The target is a bacterial DUF6883 domain-containing protein with the sequence: MSLDYIFKPGADHGKNVVFESLGYTADDSATLSEIWQTQAAQKYANGDFTLGKADQYGQRINIEIALPGKGGASRQTSYLQSGWMIQPDGSLKLNTPFSGFTRSRP

The starting antibody Fv, numbered sequentially along its heavy chain (HC) and light chain (LC), is: VH: QITLKESGPTLVKPTQTLTLTCTVSGFSLTRYPVHWIRQPPGKALEWLGVILPDDVKRYNAAFMSRLTITKDNSKNQVVLTMNNMDPVDTATYYCARNYSSSSPFAYWGQGTLVTVSS VL: DIQMTQSPSSLSASVGDRVTITCKASQDVILFVAWYQQKPGKAPKLLIYDSSTRATGVPDRFSGSGYGTDFTFTISSLQPEDIATYFCQQSNKLPKTFGQGTKLEIK

Folding the sequences together gives this model.
């Protein structure tokens, strides 16, 4: 899984601005991919997710990613919603690395 | 408003089967998992298991051989069944739901004390 | 299973004191530690999650920190209503496991 495309100019409705405001750059693409994959695998195994839309393409789940800030933002944790597809073998495929910040928290 | 409430017997004899029901409100069991957790008097909380929205179950290995979690989405009920109860299983039993993110138990039932004795 | 070892098991402090409680995980749990307050006869109440994020409505005097295996929970200025038992909990790996608790009393 690669997140390099997020940092390309104009890509994905300016999502690069979100990650850049948290101190991440294109050089961090592998680190971000590792964070997403690690948290999603653990949260899915733990039951720490919500179901999304189910249709002819399969069952989607939503996983909140806890992303620590980097550099000047290092004392900040941001909570990003991500979308995944459950594969026939039970693994997860990333559909959407960022669909928005968590809107409502307890 | 999100609520969970445990109901069932408060006294069970050794070797009997415990059945507890968690009735939920303010969210759908088709979208959110529900966990069972217990607390023996004066002791640490013990996670028992979870039922996922797609009906997949995960159990603590220490209890797996005698534990079953089921649900009825239309009745908003999650059911814990634990076979072969022993006095050491005396505890307050809770159902809980995760926060909309993933890891913490933000919503707890009030708990029900189950005493196992002759 | 990941063991959460909490310290101290009890402590007594005065109103206004700074209180610090620690948890050590037997394996790496990244940042996935929560802290709960439990009063007698009540369910646990979530205070802190993901090591340092305060739950909604939780007063600013409660804070947490840590990453990996070493985690700290702090009450910056103890209040009378903070009499309770406090637990850490890891959520990195099943089974989810809890510290044994710290009983906090006011002098």
């Amino acid at each position: 899984m690669s997140l390099d495309y997020i940092f390309k100019p104009g890509a994905d409705h300016g999502k690069n601005v979100v990650f850049e405001s948290l101190g991440y750059t294109a050089d961090d693409s592998a680190t971000l991919s590792e964070i997403w994959q690690t948290q999603a695998a653990q949260k899915y195994a733990n039951g720490d997710f919500t179901l999304g839309k189910a249709d002819q393409y399969g069952q989607r789940i939503n996983i909140e990613i806890a992303l620590p800030g980097k550099g000047g933002a290092s004392r900040q944790t941001s909570y990003l919603q991500s979308g995944w597809m459950i594969q026939p073998d039970g693994s997860l495929k990333l559909n959407t690395p960022f669909s928005g910040f968590t809107r409502s928290r307890p | 408003q999100i609520t969970l409430k445990e109901s069932g017997p408060t006294l069970v004899k050794p070797t009997q089967t415990l059945t507890l029901t968690c009735t939920v409100s303010g969210f759908s069991l088709t979208r959110y998992p529900v966990h069972w957790i217990r607390q023996p008097p004066g002791k640490a909380l013990e996670w028992l298991g979870v039922i996922l929205p797609d009906d997949v179950k995960r159990y603590n290995a220490a209890f797996m051989s005698r534990l079953t979690i089921t649900k009825d989405n239309s009745k908003n009920q999650v059911v814990l069944t634990m076979n072969n109860m022993d006095p050491v299983d005396t505890a307050t039993y809770y159902c809980a739901r995760n926060y909309s993110s993933s890891s913490p138990f933000a919503y707890w039932g009030q708990g029900t004390l189950v005493t196992v004795s002759s | 299973d990941i063991q959460m070892t909490q310290s101290p098991s009890s402590l007594s402090a005065s109103v206004g004191d700074r209180v610090t409680i620690t948890c050590k995980a037997s394996q790496d749990v990244i940042l996935f530690v929560a802290w709960y307050q439990q009063k007698p006869g009540k369910a646990p109440k979530l205070l802190i999650y993901d090591s340092s994020t305060r739950a909604t409505g939780v007063p600013d005097r409660f804070s947490g920190s840590g990453y990996g295996t070493d985690f700290t929970f702090t009450i910056s200025s103890l209040q009378p209503e903070d009499i309770a038992t406090y637990f850490c909990q890891q959520s990195n790996k099943l089974p989810k496991t809890f510290g044994q608790g710290t009983k906090l009393e006011i002098k």

Everything said here about structures and binding comes from computational prediction, not from measurement.

The first design carries LC F32→V in CDR-L1, where the phenylalanine lies against target helix residues Q39 and K43. It scores far below the starting design, and no reliable binding pose emerges. Valine is probably too short to replace a ring resting on these long side chains.

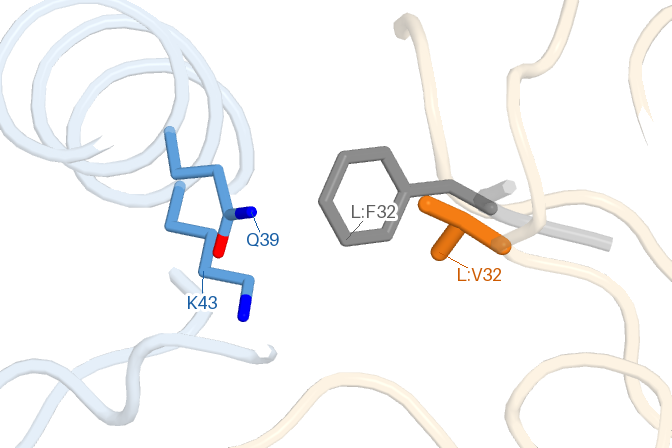
LC F32→V beside target Q39 and K43, with the old side chain gray, the new one orange and target residues blue. Throughout, dashed lines are the polar contacts of just the one model drawn; some don't hold up in repeat predictions, and the text doesn't count them.

The mutation LC N92→F replaces a CDR-L3 asparagine that only grazes target Q42 and N46. Predicted affinity is far higher, and this becomes the best design so far. The ring settles against target Q42, while its backbone hydrogen-bonds to target N46. Elsewhere, HC Y99 gains packing against target S104 and hydrogen bonds to the backbone of target S104 and R105. Covering the helix with a broad side chain may steady the whole interface.

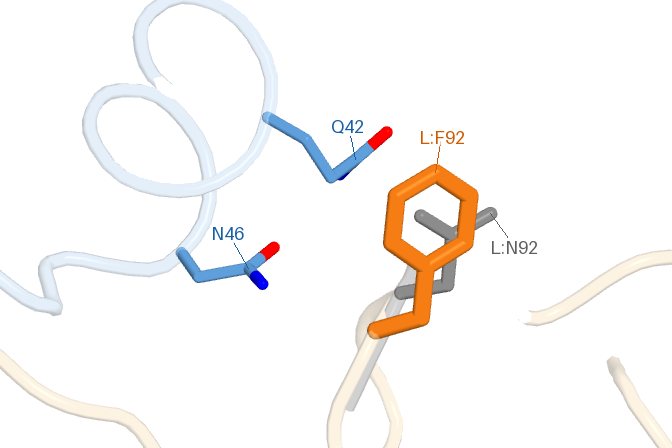
LC N92→F with target Q42 and N46.

With LC F92 retained, one design combines HC P53→L, HC S100→H, HC S102→K and LC T53→V. In CDR-H2, HC P53 contacts target L51. In CDR-H3, HC S100 skims target T50 and Q81, and HC S102 meets target E64. In CDR-L2, LC T53 both rests on and hydrogen-bonds to target Y79. Computed binding goes down sharply, leaving no dependable pose. Valine cannot make the threonine's hydrogen bond and the larger residues may crowd the interface, but their effects cannot be separated.

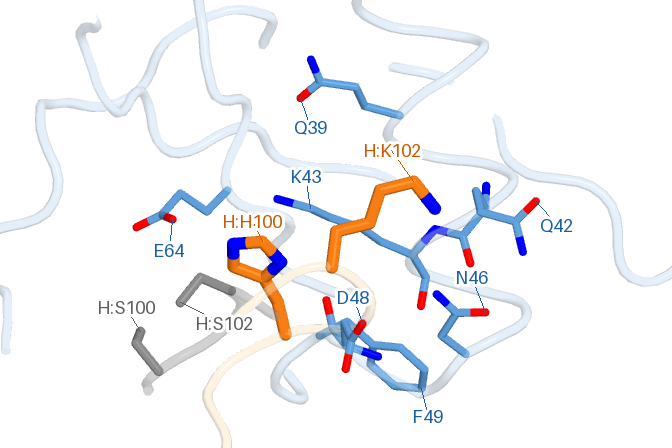
HC S100→H and HC S102→K overlaid on the earlier pose, with target residues including D48, F49 and E64.

Another combination is LC F32→A, LC A55→F, LC T56→A and LC K96→Y. Beforehand, LC F32 covers target Q39, K43 and A66, and LC A55 brushes target P106. LC T56 hydrogen-bonds to the backbone of target R105 and P106, and LC K96 forms a salt bridge with target D48. The design scores far below the best design so far and cannot be placed with confidence. Losing the ring, as with valine earlier, is a plausible cause, but so is losing the positive charge.

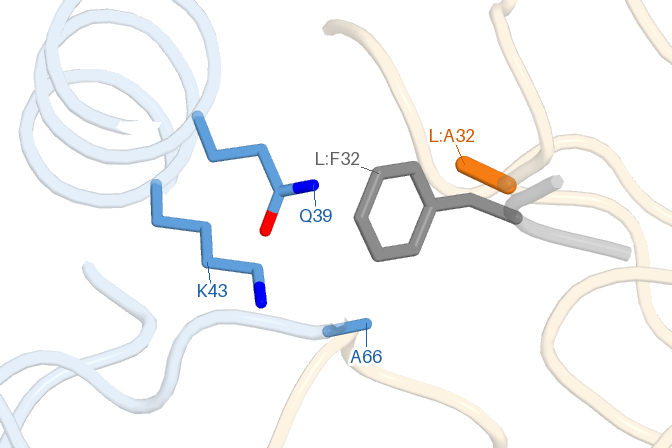
LC F32→A with target Q39, K43 and A66.

In CDR-H2, HC R58→A changes an arginine that hydrogen-bonds to the backbone of target A45. The mutation is predicted to diminish binding greatly, and the pose becomes uncertain. Alanine has neither the reach nor a side-chain donor, which suggests that the arginine is an important tether to the end of the target helix.

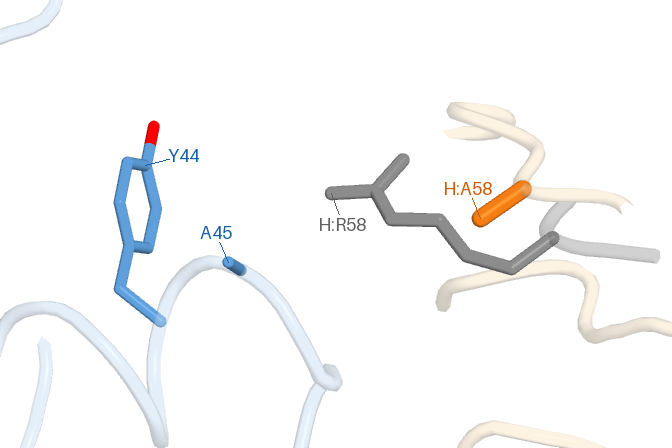
HC R58→A with target Y44 and A45.

The next design joins HC S102→K, LC Y49→W, LC F92→Y and LC L94→T. HC S102 sits against target E64, while framework residue LC Y49 contacts target Y79, R105 and P106 and hydrogen-bonds to that arginine. LC F92 engages target Q42 and N46, and LC L94 also leans on target N46. Predicted affinity is far lower, with no trustworthy pose to explain why. The lysine also appears in an earlier unfavorable combination, but neither design isolates it.

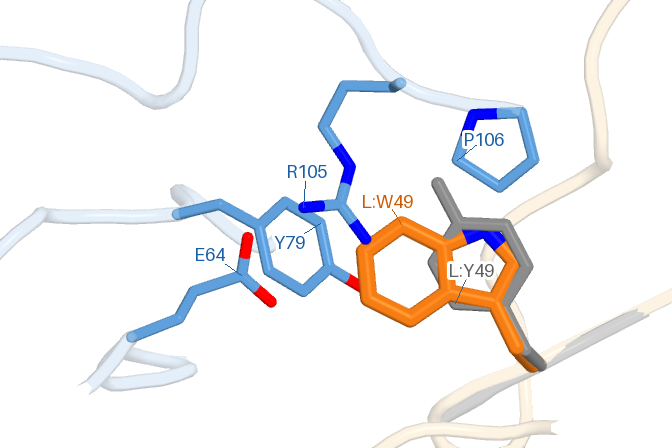
LC Y49→W overlaid on the earlier pose, with target E64, Y79, R105 and P106.

HC T30→L alters a CDR-H1 residue in marginal contact with target L51. Computed binding goes down. Leucine makes no better contact, while HC Y99 loses its hydrogen bond to the backbone of target S104 and LC Y49 stops packing against target Y79. The cost therefore seems indirect.

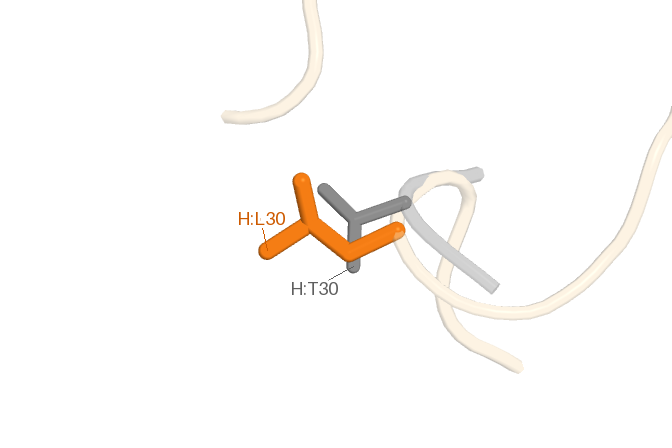
HC T30→L, with no target residue near enough to draw.

HC V50→S changes a CDR-H2 valine that lightly touches target N46. The result scores far below the best design so far. Serine makes no consistent target contact, and HC Y99 loses its hold on target S104 and R105, although HC P53 now meets target F49 and LC D50 pairs with target R103. The valine may support the neighboring loops more than it binds the target.

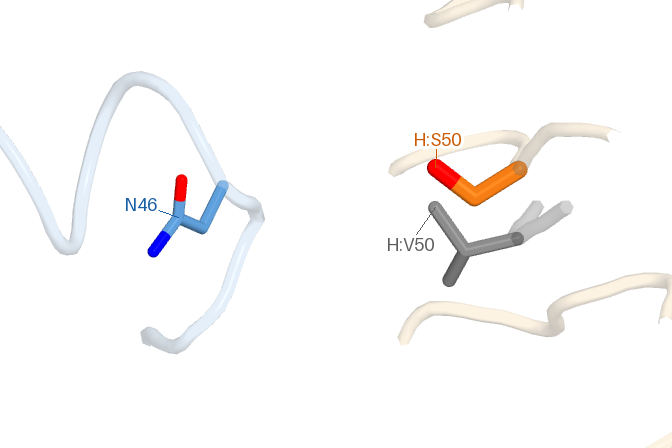
HC V50→S beside target N46.

In CDR-H1, HC P33→N replaces a proline that just reaches target G47 and F49. The mutation is predicted to boost binding, giving a new best design so far. Asparagine hydrogen-bonds to the backbone of target G47, which proline's side chain cannot do. This apparently outweighs the lost packing of HC Y32 against target T50 and HC P53 against target L51, and the lost bond from HC Y99 to the backbone of target R105.

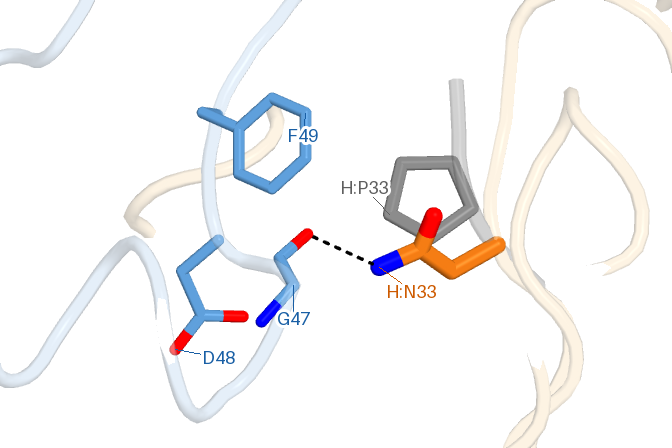
HC P33→N with target G47, D48 and F49.

On this background come HC L52→M, HC S101→K, HC S102→W and LC I30→Y. HC L52 lies over target G47 and F49, and HC S101 also contacts target F49. HC S102 grazes target D48 and E64, as LC I30 does target T38. Computed binding goes down steeply. In a shifted pose, the tryptophan spreads over target D48, F49, T50, N62 and E64, while the methionine meets target G47, the lysine target T50 and the tyrosine target T38. The salt bridge from LC K96 to target D48 disappears, so the added bulk may displace interactions worth more than those it creates.

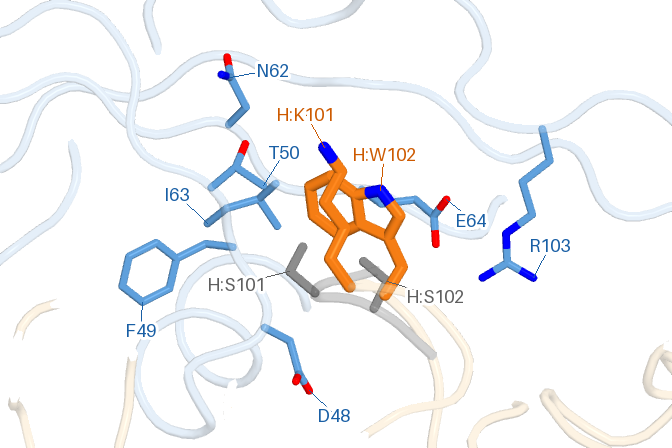
HC S102→W and HC S101→K with target residues including D48, F49, T50, N62 and E64.

A further design contains HC R58→E, HC S101→N, LC D50→A and LC F92→L. HC R58 bonds to the backbone of target A45, HC S101 contacts target F49, LC D50 rests on target Y79 near E64, and LC F92 engages target Q42 and N46. Predicted affinity is much lower, and no convincing pose results. Given the earlier alanine variant, removing the arginine might suffice, though the other mutations could contribute.

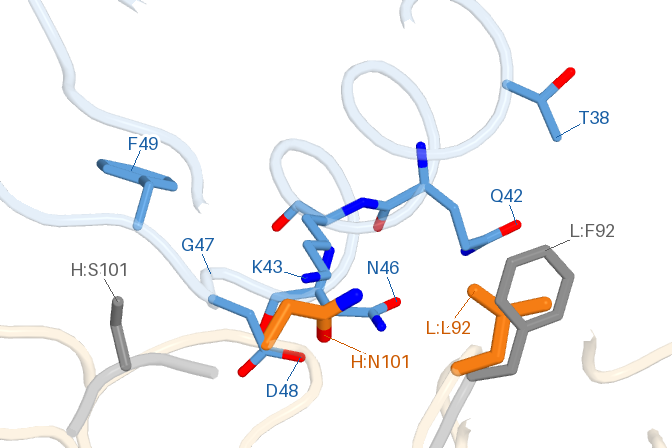
HC S101→N and LC F92→L overlaid on the earlier pose, with target residues including Q42, N46 and F49.

HC N33→A exchanges the side chain that bonds to the backbone of target G47. This design scores far below the best design so far. Alanine still sits against that glycine, and LC Y49 gains contact with target R103. Since both alanine and proline trail asparagine, the position appears to need a hydrogen bond more than nonpolar contact.

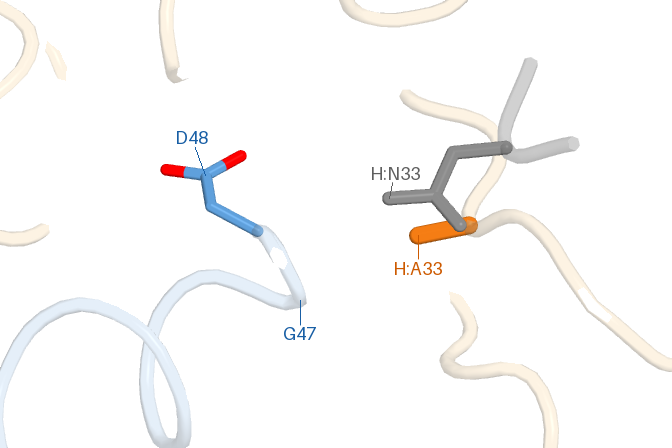
HC N33→A with target G47 and D48.

HC L52→Q, HC S101→T, LC Y49→R and LC L94→F are made together. HC L52 covers target G47 and F49, HC S101 meets target F49, LC Y49 now lacks a stable contact, and LC L94 touches target N46. Computed binding goes down. The pose shifts, with the threonine hydrogen-bonding to target N46 and D48, and the new arginine to target S104. The phenylalanine packs against target N46, which the glutamine only skims. HC R58 and HC S102 also gain hydrogen bonds, but HC N33 releases target G47 and LC K96 loses its bridge to target D48. The new bonds seem a poor exchange for these and the leucine's packing.

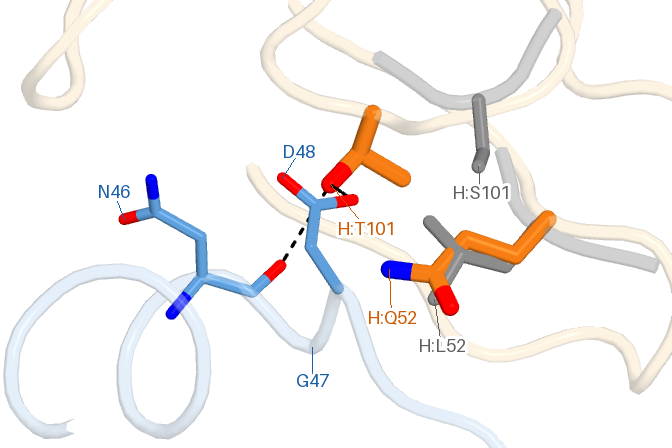
HC S101→T and HC L52→Q with target N46, G47 and D48, the old binder overlaid on the new pose.

HC L52→I substitutes an isomer for the leucine over target G47 and F49. Predicted affinity is lower. Isoleucine touches the same residues, so the contacts do not explain the difference, though branching nearer the backbone may fit less well.

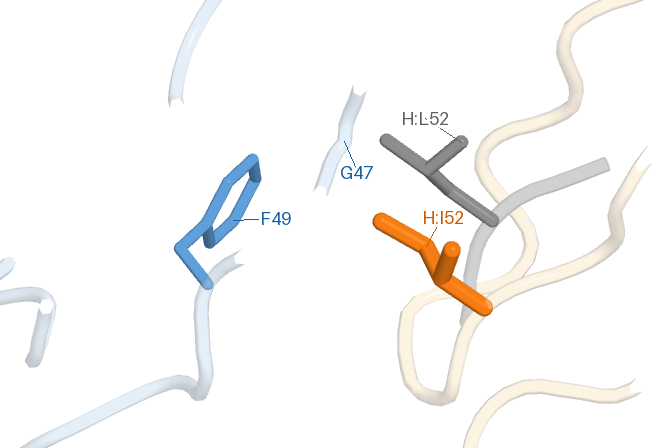
HC L52→I with target G47 and F49.

In CDR-L3, LC K96→R changes the salt-bridge partner of target D48. Computed binding is essentially unchanged, and the best design so far keeps its lysine. Arginine forms the same bridge, suggesting that either positive side chain serves.

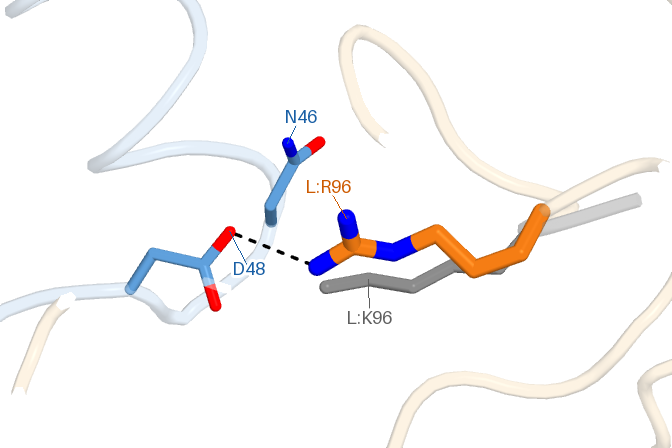
LC K96→R with target N46 and D48.

LC D50→Y replaces a CDR-L2 aspartate that rests on target Y79, close to the like charge of target E64. The mutation is predicted to diminish binding severely, and the pose is no longer well defined. Any relief of charge repulsion is perhaps outweighed by the ring's bulk.

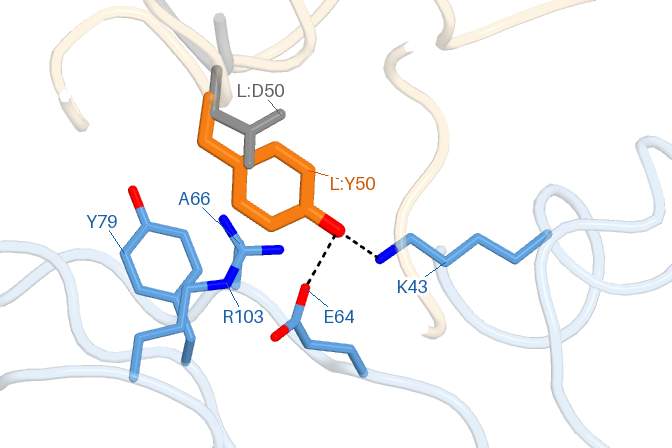
LC D50→Y with target K43, E64, A66, Y79 and R103.

LC D50→F puts a ring without a hydroxyl in place of the same aspartate beside target Y79 and E64. It too scores far below the best design so far, again without a reliable pose. The hydroxyl is thus unlikely to be the problem, and the site may prefer a small or acidic residue.

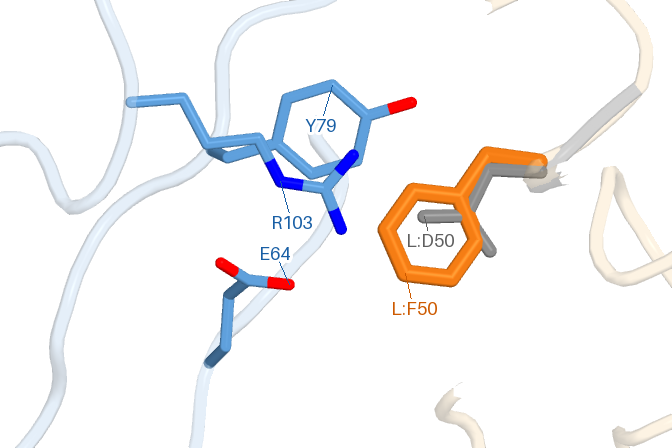
LC D50→F overlaid on the earlier pose, with target E64, Y79 and R103.

Another design combines HC V56→N, HC S100→G, LC I30→L and LC K96→R. Neither HC residue contacts the target consistently, while LC I30 brushes target T38 and LC K96 pairs with target D48. It scores above the best design so far, and all four mutations are kept. The HC positions still make no stable contact, the leucine grazes target T38 and Q39, and the arginine preserves the salt bridge. These contacts do not explain the gain, and no single mutation can be credited, since the only one tested alone, the arginine, makes little difference.

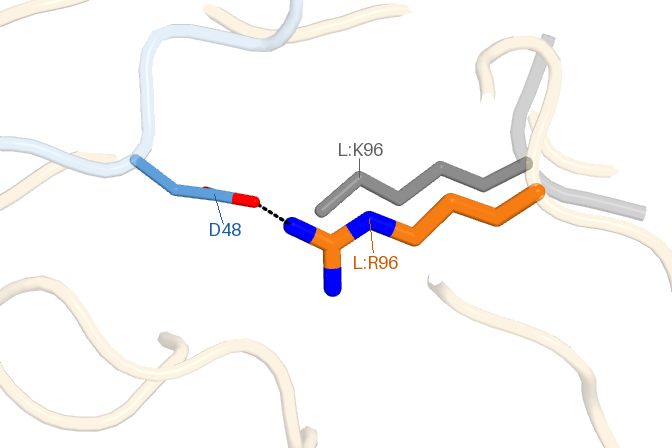
LC K96→R facing target D48.

This design is the best overall, with predicted affinity far higher than the start. It carries HC P33→N, HC V56→N, HC S100→G, LC I30→L, LC N92→F and LC K96→R: VH: QITLKESGPTLVKPTQTLTLTCTVSGFSLTRYNVHWIRQPPGKALEWLGVILPDDNKRYNAAFMSRLTITKDNSKNQVVLTMNNMDPVDTATYYCARNYGSSSPFAYWGQGTLVTVSS VL: DIQMTQSPSSLSASVGDRVTITCKASQDVLLFVAWYQQKPGKAPKLLIYDSSTRATGVPDRFSGSGYGTDFTFTISSLQPEDIATYFCQQSFKLPRTFGQGTKLEIK

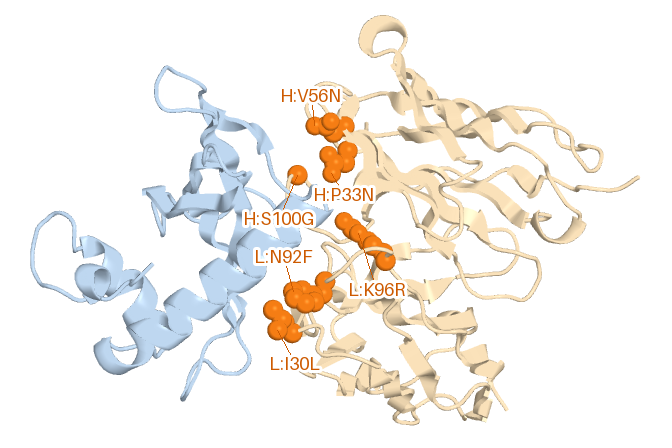
The final complex, with the target pale blue, the binder pale orange and side chains that differ from the start as orange spheres.

For this target, the predictions favor aromatic rings against the helix, with LC F32 over target Q39 and K43 and LC F92 over target Q42. At the helix end and adjoining loop, they favor side chains that hydrogen-bond to the backbone, HC R58 to target A45 and HC N33 to target G47. Alongside these belong leucine at HC 52 over target G47 and F49, and lysine or arginine at LC 96 opposite target D48. Aspartate suits LC 50, which in the final model hydrogen-bonds to target Y79 and forms a salt bridge with target R105, while HC Y99 and LC Y49 cover the target's C-terminal residues.

The predictions disfavor shrinking LC F32 or HC R58, placing rings at LC 50, and swapping HC V50 for serine or HC T30 for leucine, despite the scant target contact of those last two positions. They also suggest avoiding combinations that add contacts while shifting the pose and breaking the salt bridge to target D48.